Side-chain swaps in a minibinder against a PaaI family thioesterase

The target is a PaaI family thioesterase from Zhaonella formicivorans.

Target sequence: MEFRGNGMCFGCGESNPIGLKLRFVSEGDLFYSKYTPKPEFQSYAGVVHGGIVSTLLDEVMANHLLSRGLIVVTAELSVRFIKPVPVNAELKVVSKVKESKGRLSQMEGWIEDGSGQVLARGTAKMMHVGRQQ

Starting binder sequence: GLRVRATLTLLDKNGKELGRWEFESSDEEKVLKQLRAELRREIIRLSPDGKPPANFPEPNYQVPYIEIKVGDYTLDVGIDRYDENEEHQ

Structure prediction before any mutation:
């Protein structure tokens, strides 16, 4: 099975009309996306749905490795919700590679608000399933 | 037929364009090879120690749009696929 993008990824796909359309910045050991969640993605009034929070972390961590030519699938994602994540406010969703051994990369990520306060944290195990050519 | 256009843009800390490279071909692998070579050259040139970072990005079609920050500089990468017969915009 070949894992290939078709532009319809919910997280970063340019062609997905309901997608988040995340764009990425690489800076040293950090990889991040600045993103303002739409009100349509709220759970309680003004608060981003926990599933969307999880998607943001998963997507940025996965694209971190994809940007380095590794094709990965998420084997495990753990999310700690620290403070409510607001809609309509610019967030910084950050990824860092914790450790890579063999076909497994351990990732950590977090979401900051505009003041640098951490609102959520995540860790992931990403399985390498190929290399982008 | 199908073609690929890749753009690499070097920006200073104020967003001023300092350099721009474009690669376009129906040969997707050729475009990626040219883009990766130029990107690597610029990253090395802009790095404080003149050495490639251990974990710098490798442009590809899975992550076709990415900004790479090196010090106060930004290298903006974009890769677009289009159909020559339907594109032109």
């Amino acid at each position: 099975m070949e894992f290939r993008g078709n532009g319809m990824c919910f997280g970063c796909g340019e062609s997905n009309p309901i997608g988040l359309k995340l764009r990425f910045v690489s800076e040293g050991d950090l990889f991040y996306s600045k993103y303002t969640p739409k009100p349509e993605f709220q759970s309680y009034a003004g608060v981003v749905h926990g599933g969307i929070v999880s998607t943001l972390l998963d997507e940025v961590m996965a694209n971190h490795l994809l940007s380095r030519g590794l094709i990965v699938v998420t084997a495990e994602l753990s999310v700690r919700f620290i403070k409510p994540v607001p809609v309509n406010a610019e967030l910084k969703v950050v990824s860092k590679v914790k450790e890579s051994k063999g076909r497994l990369s351990q990732m950590e990520g977090w979401i900051e608000d505009g003041s640098g306060q951490v609102l959520a944290r995540g860790t992931a195990k990403m399985m390498h399933v190929g290399r982008q050519q | 037929g199908l073609r690929v256009r890749a753009t690499l843009t070097l920006l200073d800390k104020n967003g001023k364009e300092l350099g721009r490279w474009e690669f376009e071909s129906s040969d997707e692998e050729k475009v990626l090879k040219q883009l990766r070579a130029e990107l690597r050259r610029e990253i090395i040139r802009l790095s404080p120690d003149g050495k490639p970072p251990a974990n710098f990005p490798e442009p590809n079609y899975q992550v076709p749009y990415i900004e790479i920050k090196v010090g106060d500089y930004t290298l903006d990468v974009g890769i677009d696929r289009y159909d020559e017969n339907e594109e032109h915009q």

All structures and binding effects described here are computed predictions, and none has been measured.

For the first candidate, L32D+E67F, predicted binding is far lower than for the starting design, which remains the current lead. In the lead, binder E67 on the third strand forms backbone hydrogen bonds with target F24 and S26 and rests against V25, while L32 on the first helix only grazes target Q133. The candidate cannot be placed reliably on the target. Either a bulky ring at the strand pairing or a new charge in the helix could be responsible.

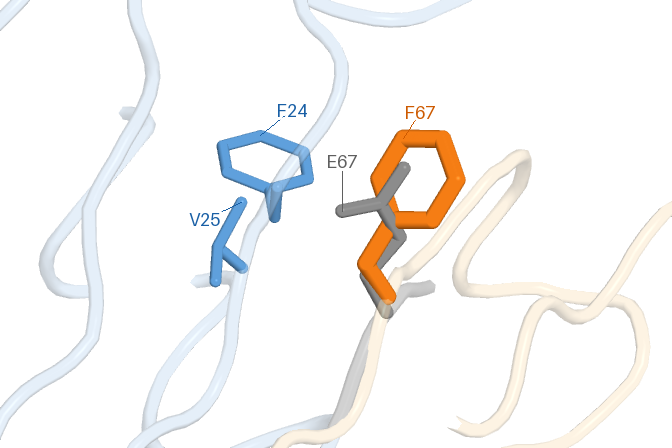
E67F near target F24 and V25, with the old side chain gray, the new one orange and target residues blue. Here and below, any dashes link polar atoms that lie close in one sampled model; the discussion ignores those that don't recur across predictions.

P57V+I66M is predicted to make the binder bind much worse. Binder P57 lies in a loop against target S26, and I66 on the third strand meets target F31. No dependable complex emerges. Both swaps replace a constrained side chain with a freer one, which may loosen the binding surface.

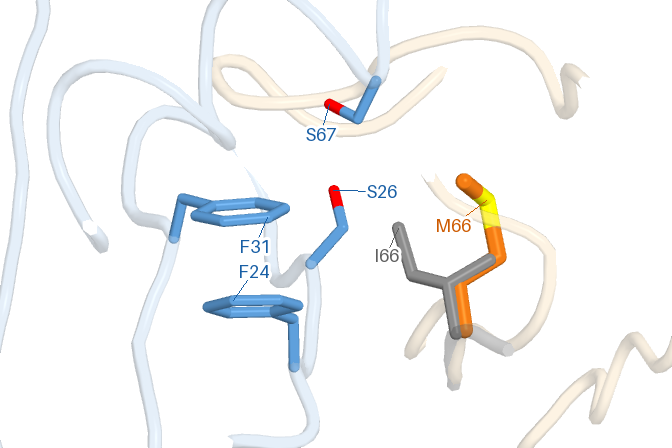
I66M overlaid on the earlier pose, with target F24, S26, F31 and S67.

Under L32S+R36S, computed affinity goes down. These binder helix residues only skim the target's tail, L32 at Q133 and R36 at Q132 and Q133, and neither serine keeps a lasting contact. Elsewhere, binder I66 gains target F24, Q62 loses target L66, and R81 is no longer near target R4. Shortening the helix side chains may shift how the binder sits.

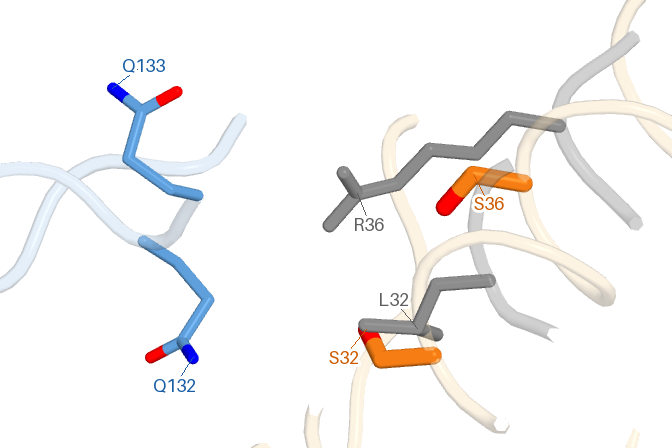
R36S and L32S with target Q132 and Q133.

The N55S+E67V mutant should bind much less avidly than the current lead. Binder N55, in the loop, lies against target R68 and makes a backbone hydrogen bond to it, while E67 pairs with the target strand. Valine generally suits strands, yet the model finds no convincing arrangement. The cause could be the shorter side chain at 55, the loss of polarity at 67, or both.

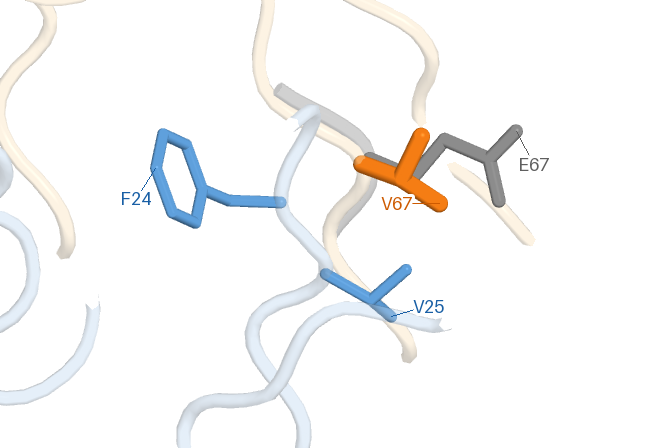
E67V superposed on the earlier pose, beside target F24 and V25.

Versus the current lead, E29Q+F56L is predicted to bind far worse. Binder E29 in the helix only brushes target Q133, and F56 in the loop only brushes target R68. Losing such faint contacts does not explain why the candidate has no reliable docking position.

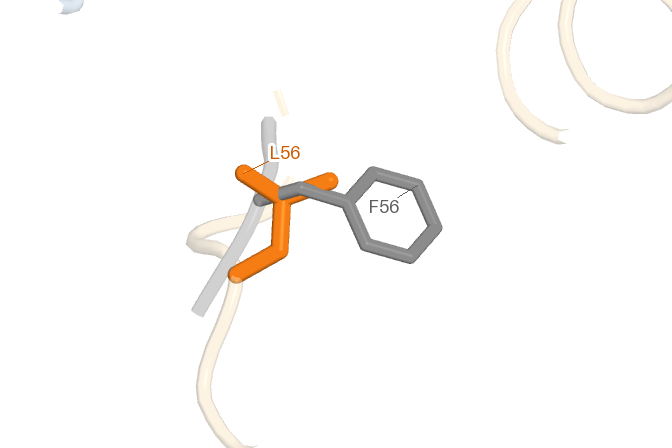
F56L overlaid on the earlier pose, with no target residue near enough to draw.

For P57S+V63T+K69D, modelled binding is much lower. In the lead, binder P57 meets target S26, and V63 sits against L66 and S67 of the target helix. Binder K69 lies along target V25 and E27, with backbone pairing to S26. The candidate's placement is uncertain. Aspartate could repel target E27 and threonine adds polarity to a nonpolar contact, but no swap is tested alone.

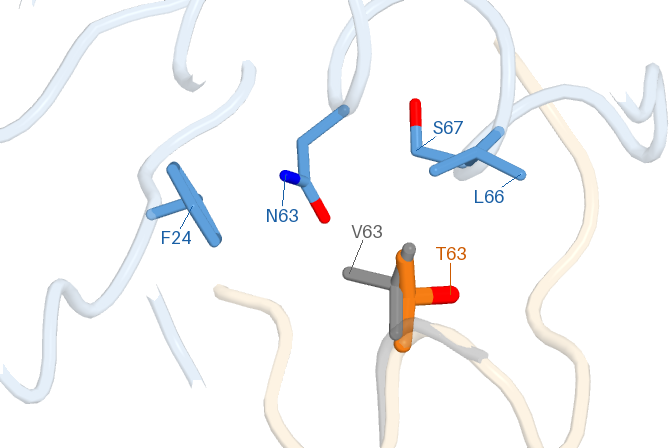
V63T superposed on the earlier pose, with target F24, N63, L66 and S67.

P57S+V63K+R81Y is also expected to make the binder bind far worse, again without a trustworthy complex. Tyrosine removes the like-charge pairing of binder R81, on the fourth strand, with target R4. However, lysine puts a charge where binder V63 meets target L66, and the proline beside target S26 is lost again. The shared P57S prevents pinning either this result or the previous one on position 63.

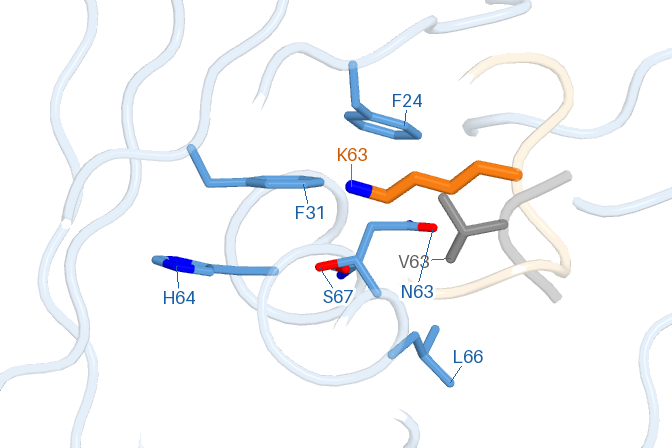
V63K overlaid on the earlier pose, with target F24, F31, N63, H64, L66 and S67.

Under Q62N+R81E, predicted affinity goes up, and this candidate becomes the current lead. The shorter amide at binder loop position 62 keeps the hydrogen bonds to target Q132 and the G5 backbone, along with the contact with L66. Binder E81 turns the like-charge pairing with target R4 into a salt bridge. That is a tempting explanation, but a better fit of asparagine could equally account for the gain.

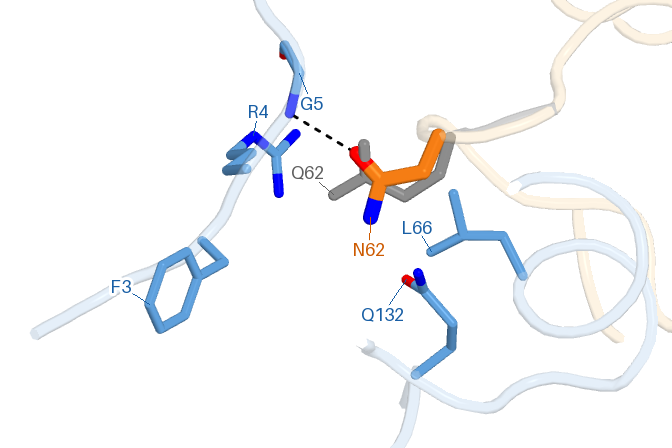
Q62N with target F3, R4, G5, L66 and Q132.

The N55E+E67D mutant should bind less avidly than the current lead. Binder position 55 goes from simply touching target R68 to forming a salt bridge with it. Binder D67 retains the backbone bonds to target F24 and S26 and the contact with V25. The contacts do not explain the decline, and an added salt bridge evidently guarantees nothing.

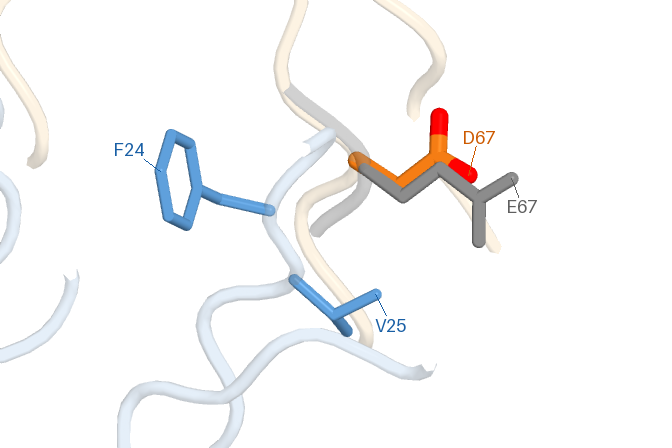
E67D beside target F24 and V25.

Versus the current lead, E28N+E67D is predicted to bind about equally well, and it is not adopted. Binder helix position 28 gives up a marginal contact with target R4, while D67 again preserves the strand pairing. Aspartate therefore seems tolerable at 67. This points to N55E as the cost in the previous candidate, unless E28N hides a penalty here.

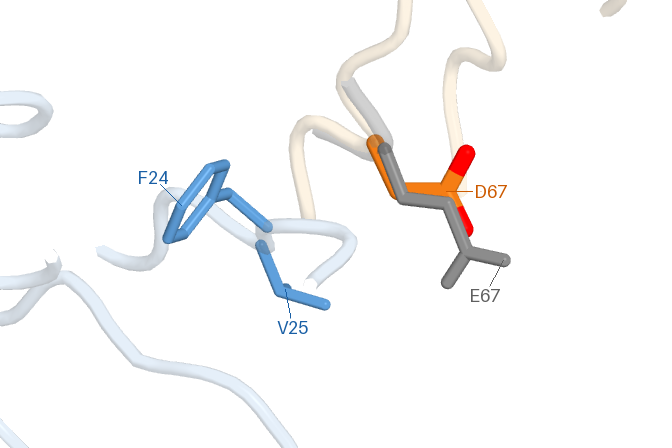
E67D in this candidate, with target F24 and V25.

For E58Q+N60K, computed binding is far lower. In the lead, these binder loop residues hold the end of the target helix. E58 pairs its backbone with target S67, touches R68 and G69, and forms a salt bridge with R131. N60 hydrogen-bonds to the target L66 backbone and touches Q132. No well-defined complex survives the swaps. Lysine may be a poor substitute for the compact amide, especially on a surface rich in arginine.

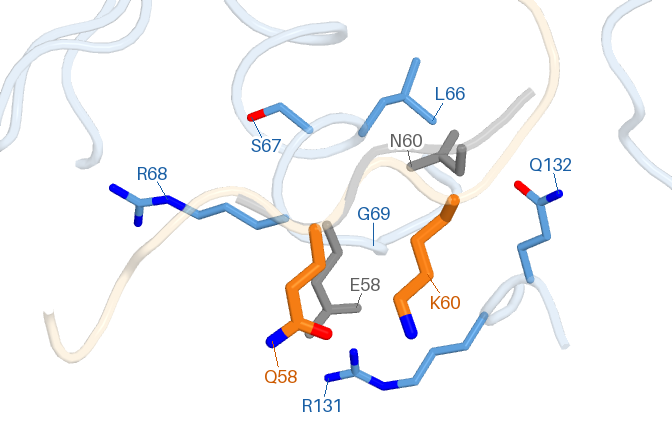
E58Q and N60K with target L66, S67, R68, G69, R131 and Q132.

Y61I+E67T is predicted to make the binder bind better, and both swaps enter the current lead. In the binder loop, I61 settles against target R4, which tyrosine only grazed. Binder T67 keeps the backbone bonds to target F24 and S26 and the contact with V25. Isoleucine plausibly suits the hydrocarbon stretch of the arginine, and threonine favors strands while remaining polar. Their contributions cannot be separated.

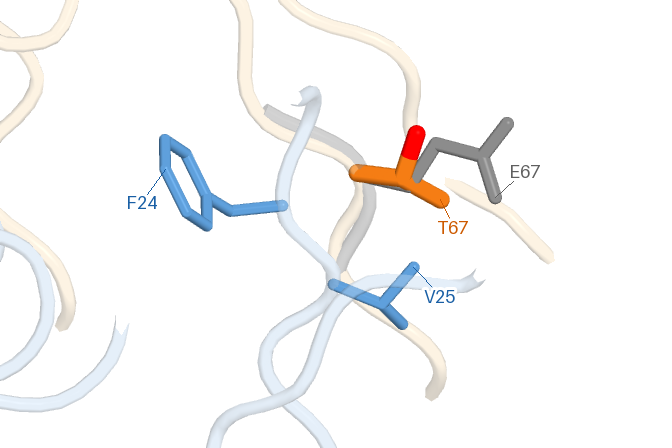
E67T next to target F24 and V25.

Under E28A+Y65W, modelled affinity goes down. In the current lead, binder E28 forms a salt bridge with target R4. Alanine cannot, and binder I61 loses its contact with R4 as well. On the third strand, binder W65 touches target E14 and R23 just as tyrosine does. The weakened hold on R4 is the likelier cause, although the larger ring may contribute.

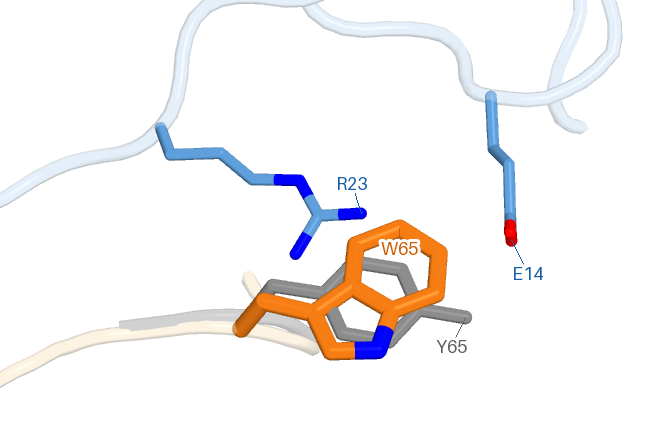
Y65W with target E14 and R23.

The E58V+N60L mutant should bind far less avidly than the current lead. Binder V58 keeps its contacts with target S67, R68 and G69 but loses the R131 salt bridge. Binder L60 still touches target Q132 but makes no hydrogen bond to the L66 backbone. Nearby, binder N62 loses its bond to target Q132 and V63 loses target S67. Removing the amide at 60 may unsettle the whole loop.

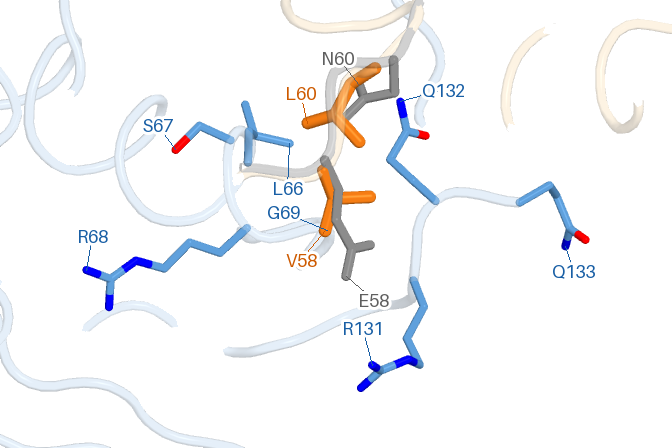
E58V and N60L with target L66, S67, R68, G69, R131, Q132 and Q133.

Versus the current lead, R36K+E58L is expected to bind worse. Binder K36 gains a hydrogen bond to the backbone of target Q133, which arginine only skimmed. Binder L58 keeps target S67 and R68 but loses G69 and the R131 salt bridge. Leucine appears to give up glutamate's interactions without supplying replacements.

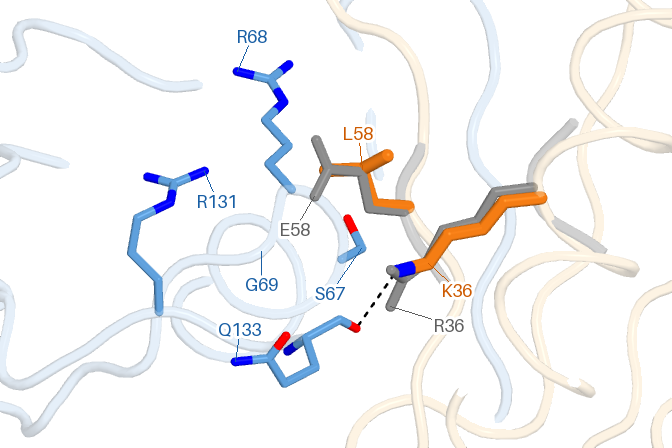
E58L and R36K with target S67, R68, G69, R131 and Q133.

For P57E+E58D, predicted binding is much lower, and the binder's position cannot be determined with confidence. Binder P57 now has only light contact with target S26 and S67, so its value may lie in shaping the loop. Aspartate keeps the charge at binder position 58 but may be too short to reproduce glutamate's contacts with target R68, G69 and R131.

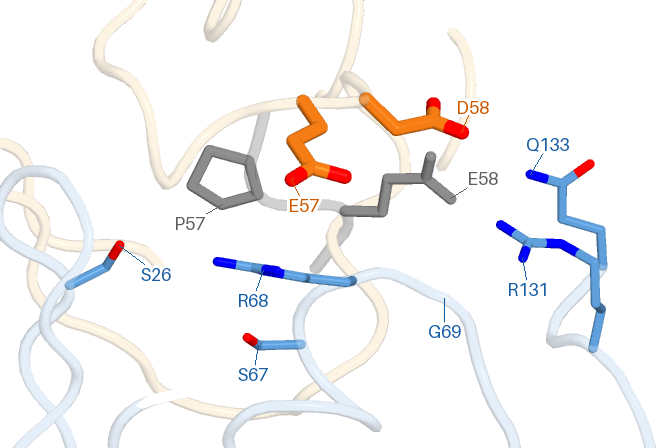
E58D and P57E superposed on the earlier pose, with target S26, S67, R68, G69, R131 and Q133.

F56P+E58Y+E81R is predicted to make the binder bind better, and it becomes the current lead. Binder Y58 loses the R131 salt bridge but keeps target S67, R68 and G69, extends to Q132 and Q133, and hydrogen-bonds to the Q133 backbone. Binder P56 lightly touches target S67 and R68, where phenylalanine had no persistent contact, and may stiffen the loop. Binder N55 regains its backbone bond to target R68.

The restored binder R81 trades the salt bridge with target R4 for a hydrogen bond to the G5 backbone, despite the neighboring like charge. That salt bridge is thus dispensable in this setting. Tyrosine's wider reach is a plausible source of the gain, but no candidate isolates it.

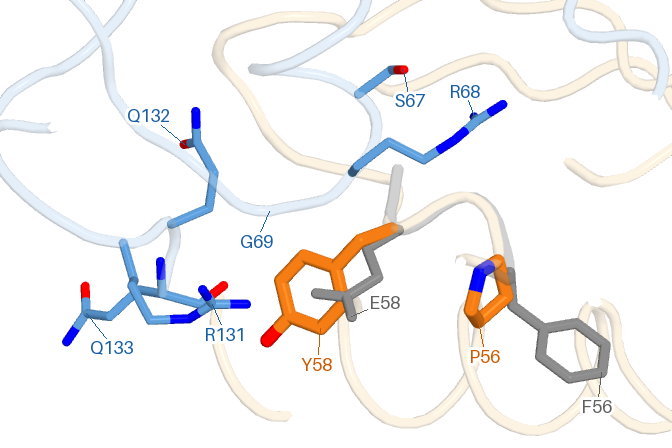
E58Y and F56P with target S67, R68, G69, R131, Q132 and Q133.

This last lead is the best design overall. It differs from the start by F56P+E58Y+Y61I+Q62N+E67T, has a confidently modelled interface, and is predicted to bind far better.

Final binder sequence: GLRVRATLTLLDKNGKELGRWEFESSDEEKVLKQLRAELRREIIRLSPDGKPPANPPYPNINVPYITIKVGDYTLDVGIDRYDENEEHQ

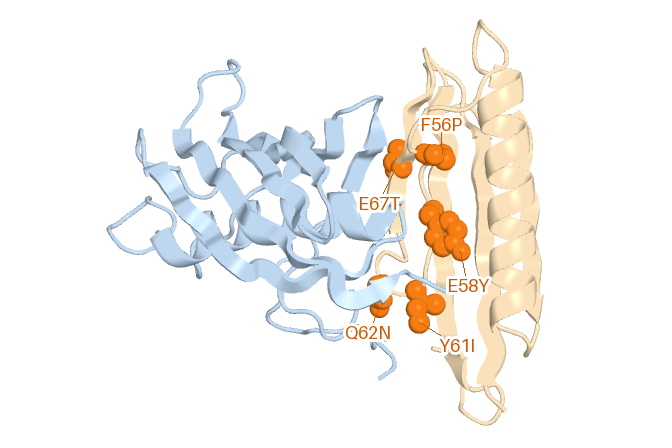
The final complex, with the target pale blue, the binder pale orange and side chains that differ from the start as orange spheres.

The predictions favor a binder that pairs with the target strand at F24 to S26 and lays a well-shaped loop over target L66 to G69 and the tail. On the binder strand, they favor a polar residue at 67, with threonine in the best design. Alongside it are Y65 against target E14 and R23, nonpolar I66 against F31, and K69 beside E27. In the loop, they favor prolines at 56 and 57, a large hydrogen-bonding ring at 58, compact amides at 55, 60 and 62, and a small nonpolar residue at 63. Target R4 is best met by an acid at binder 28 and an aliphatic side chain at 61, while binder R36 and R81 reach the target backbone at Q133 and G5.

The predictions discourage replacing P57 or N60, putting aliphatic residues at 58 or hydrophobic ones at 67, making 63 polar, and trimming the helix at 32 and 36. They also give little reason to add acids merely because the target offers arginines. Every candidate combines swaps, so these preferences are inferences about combinations and remain unconfirmed for single positions.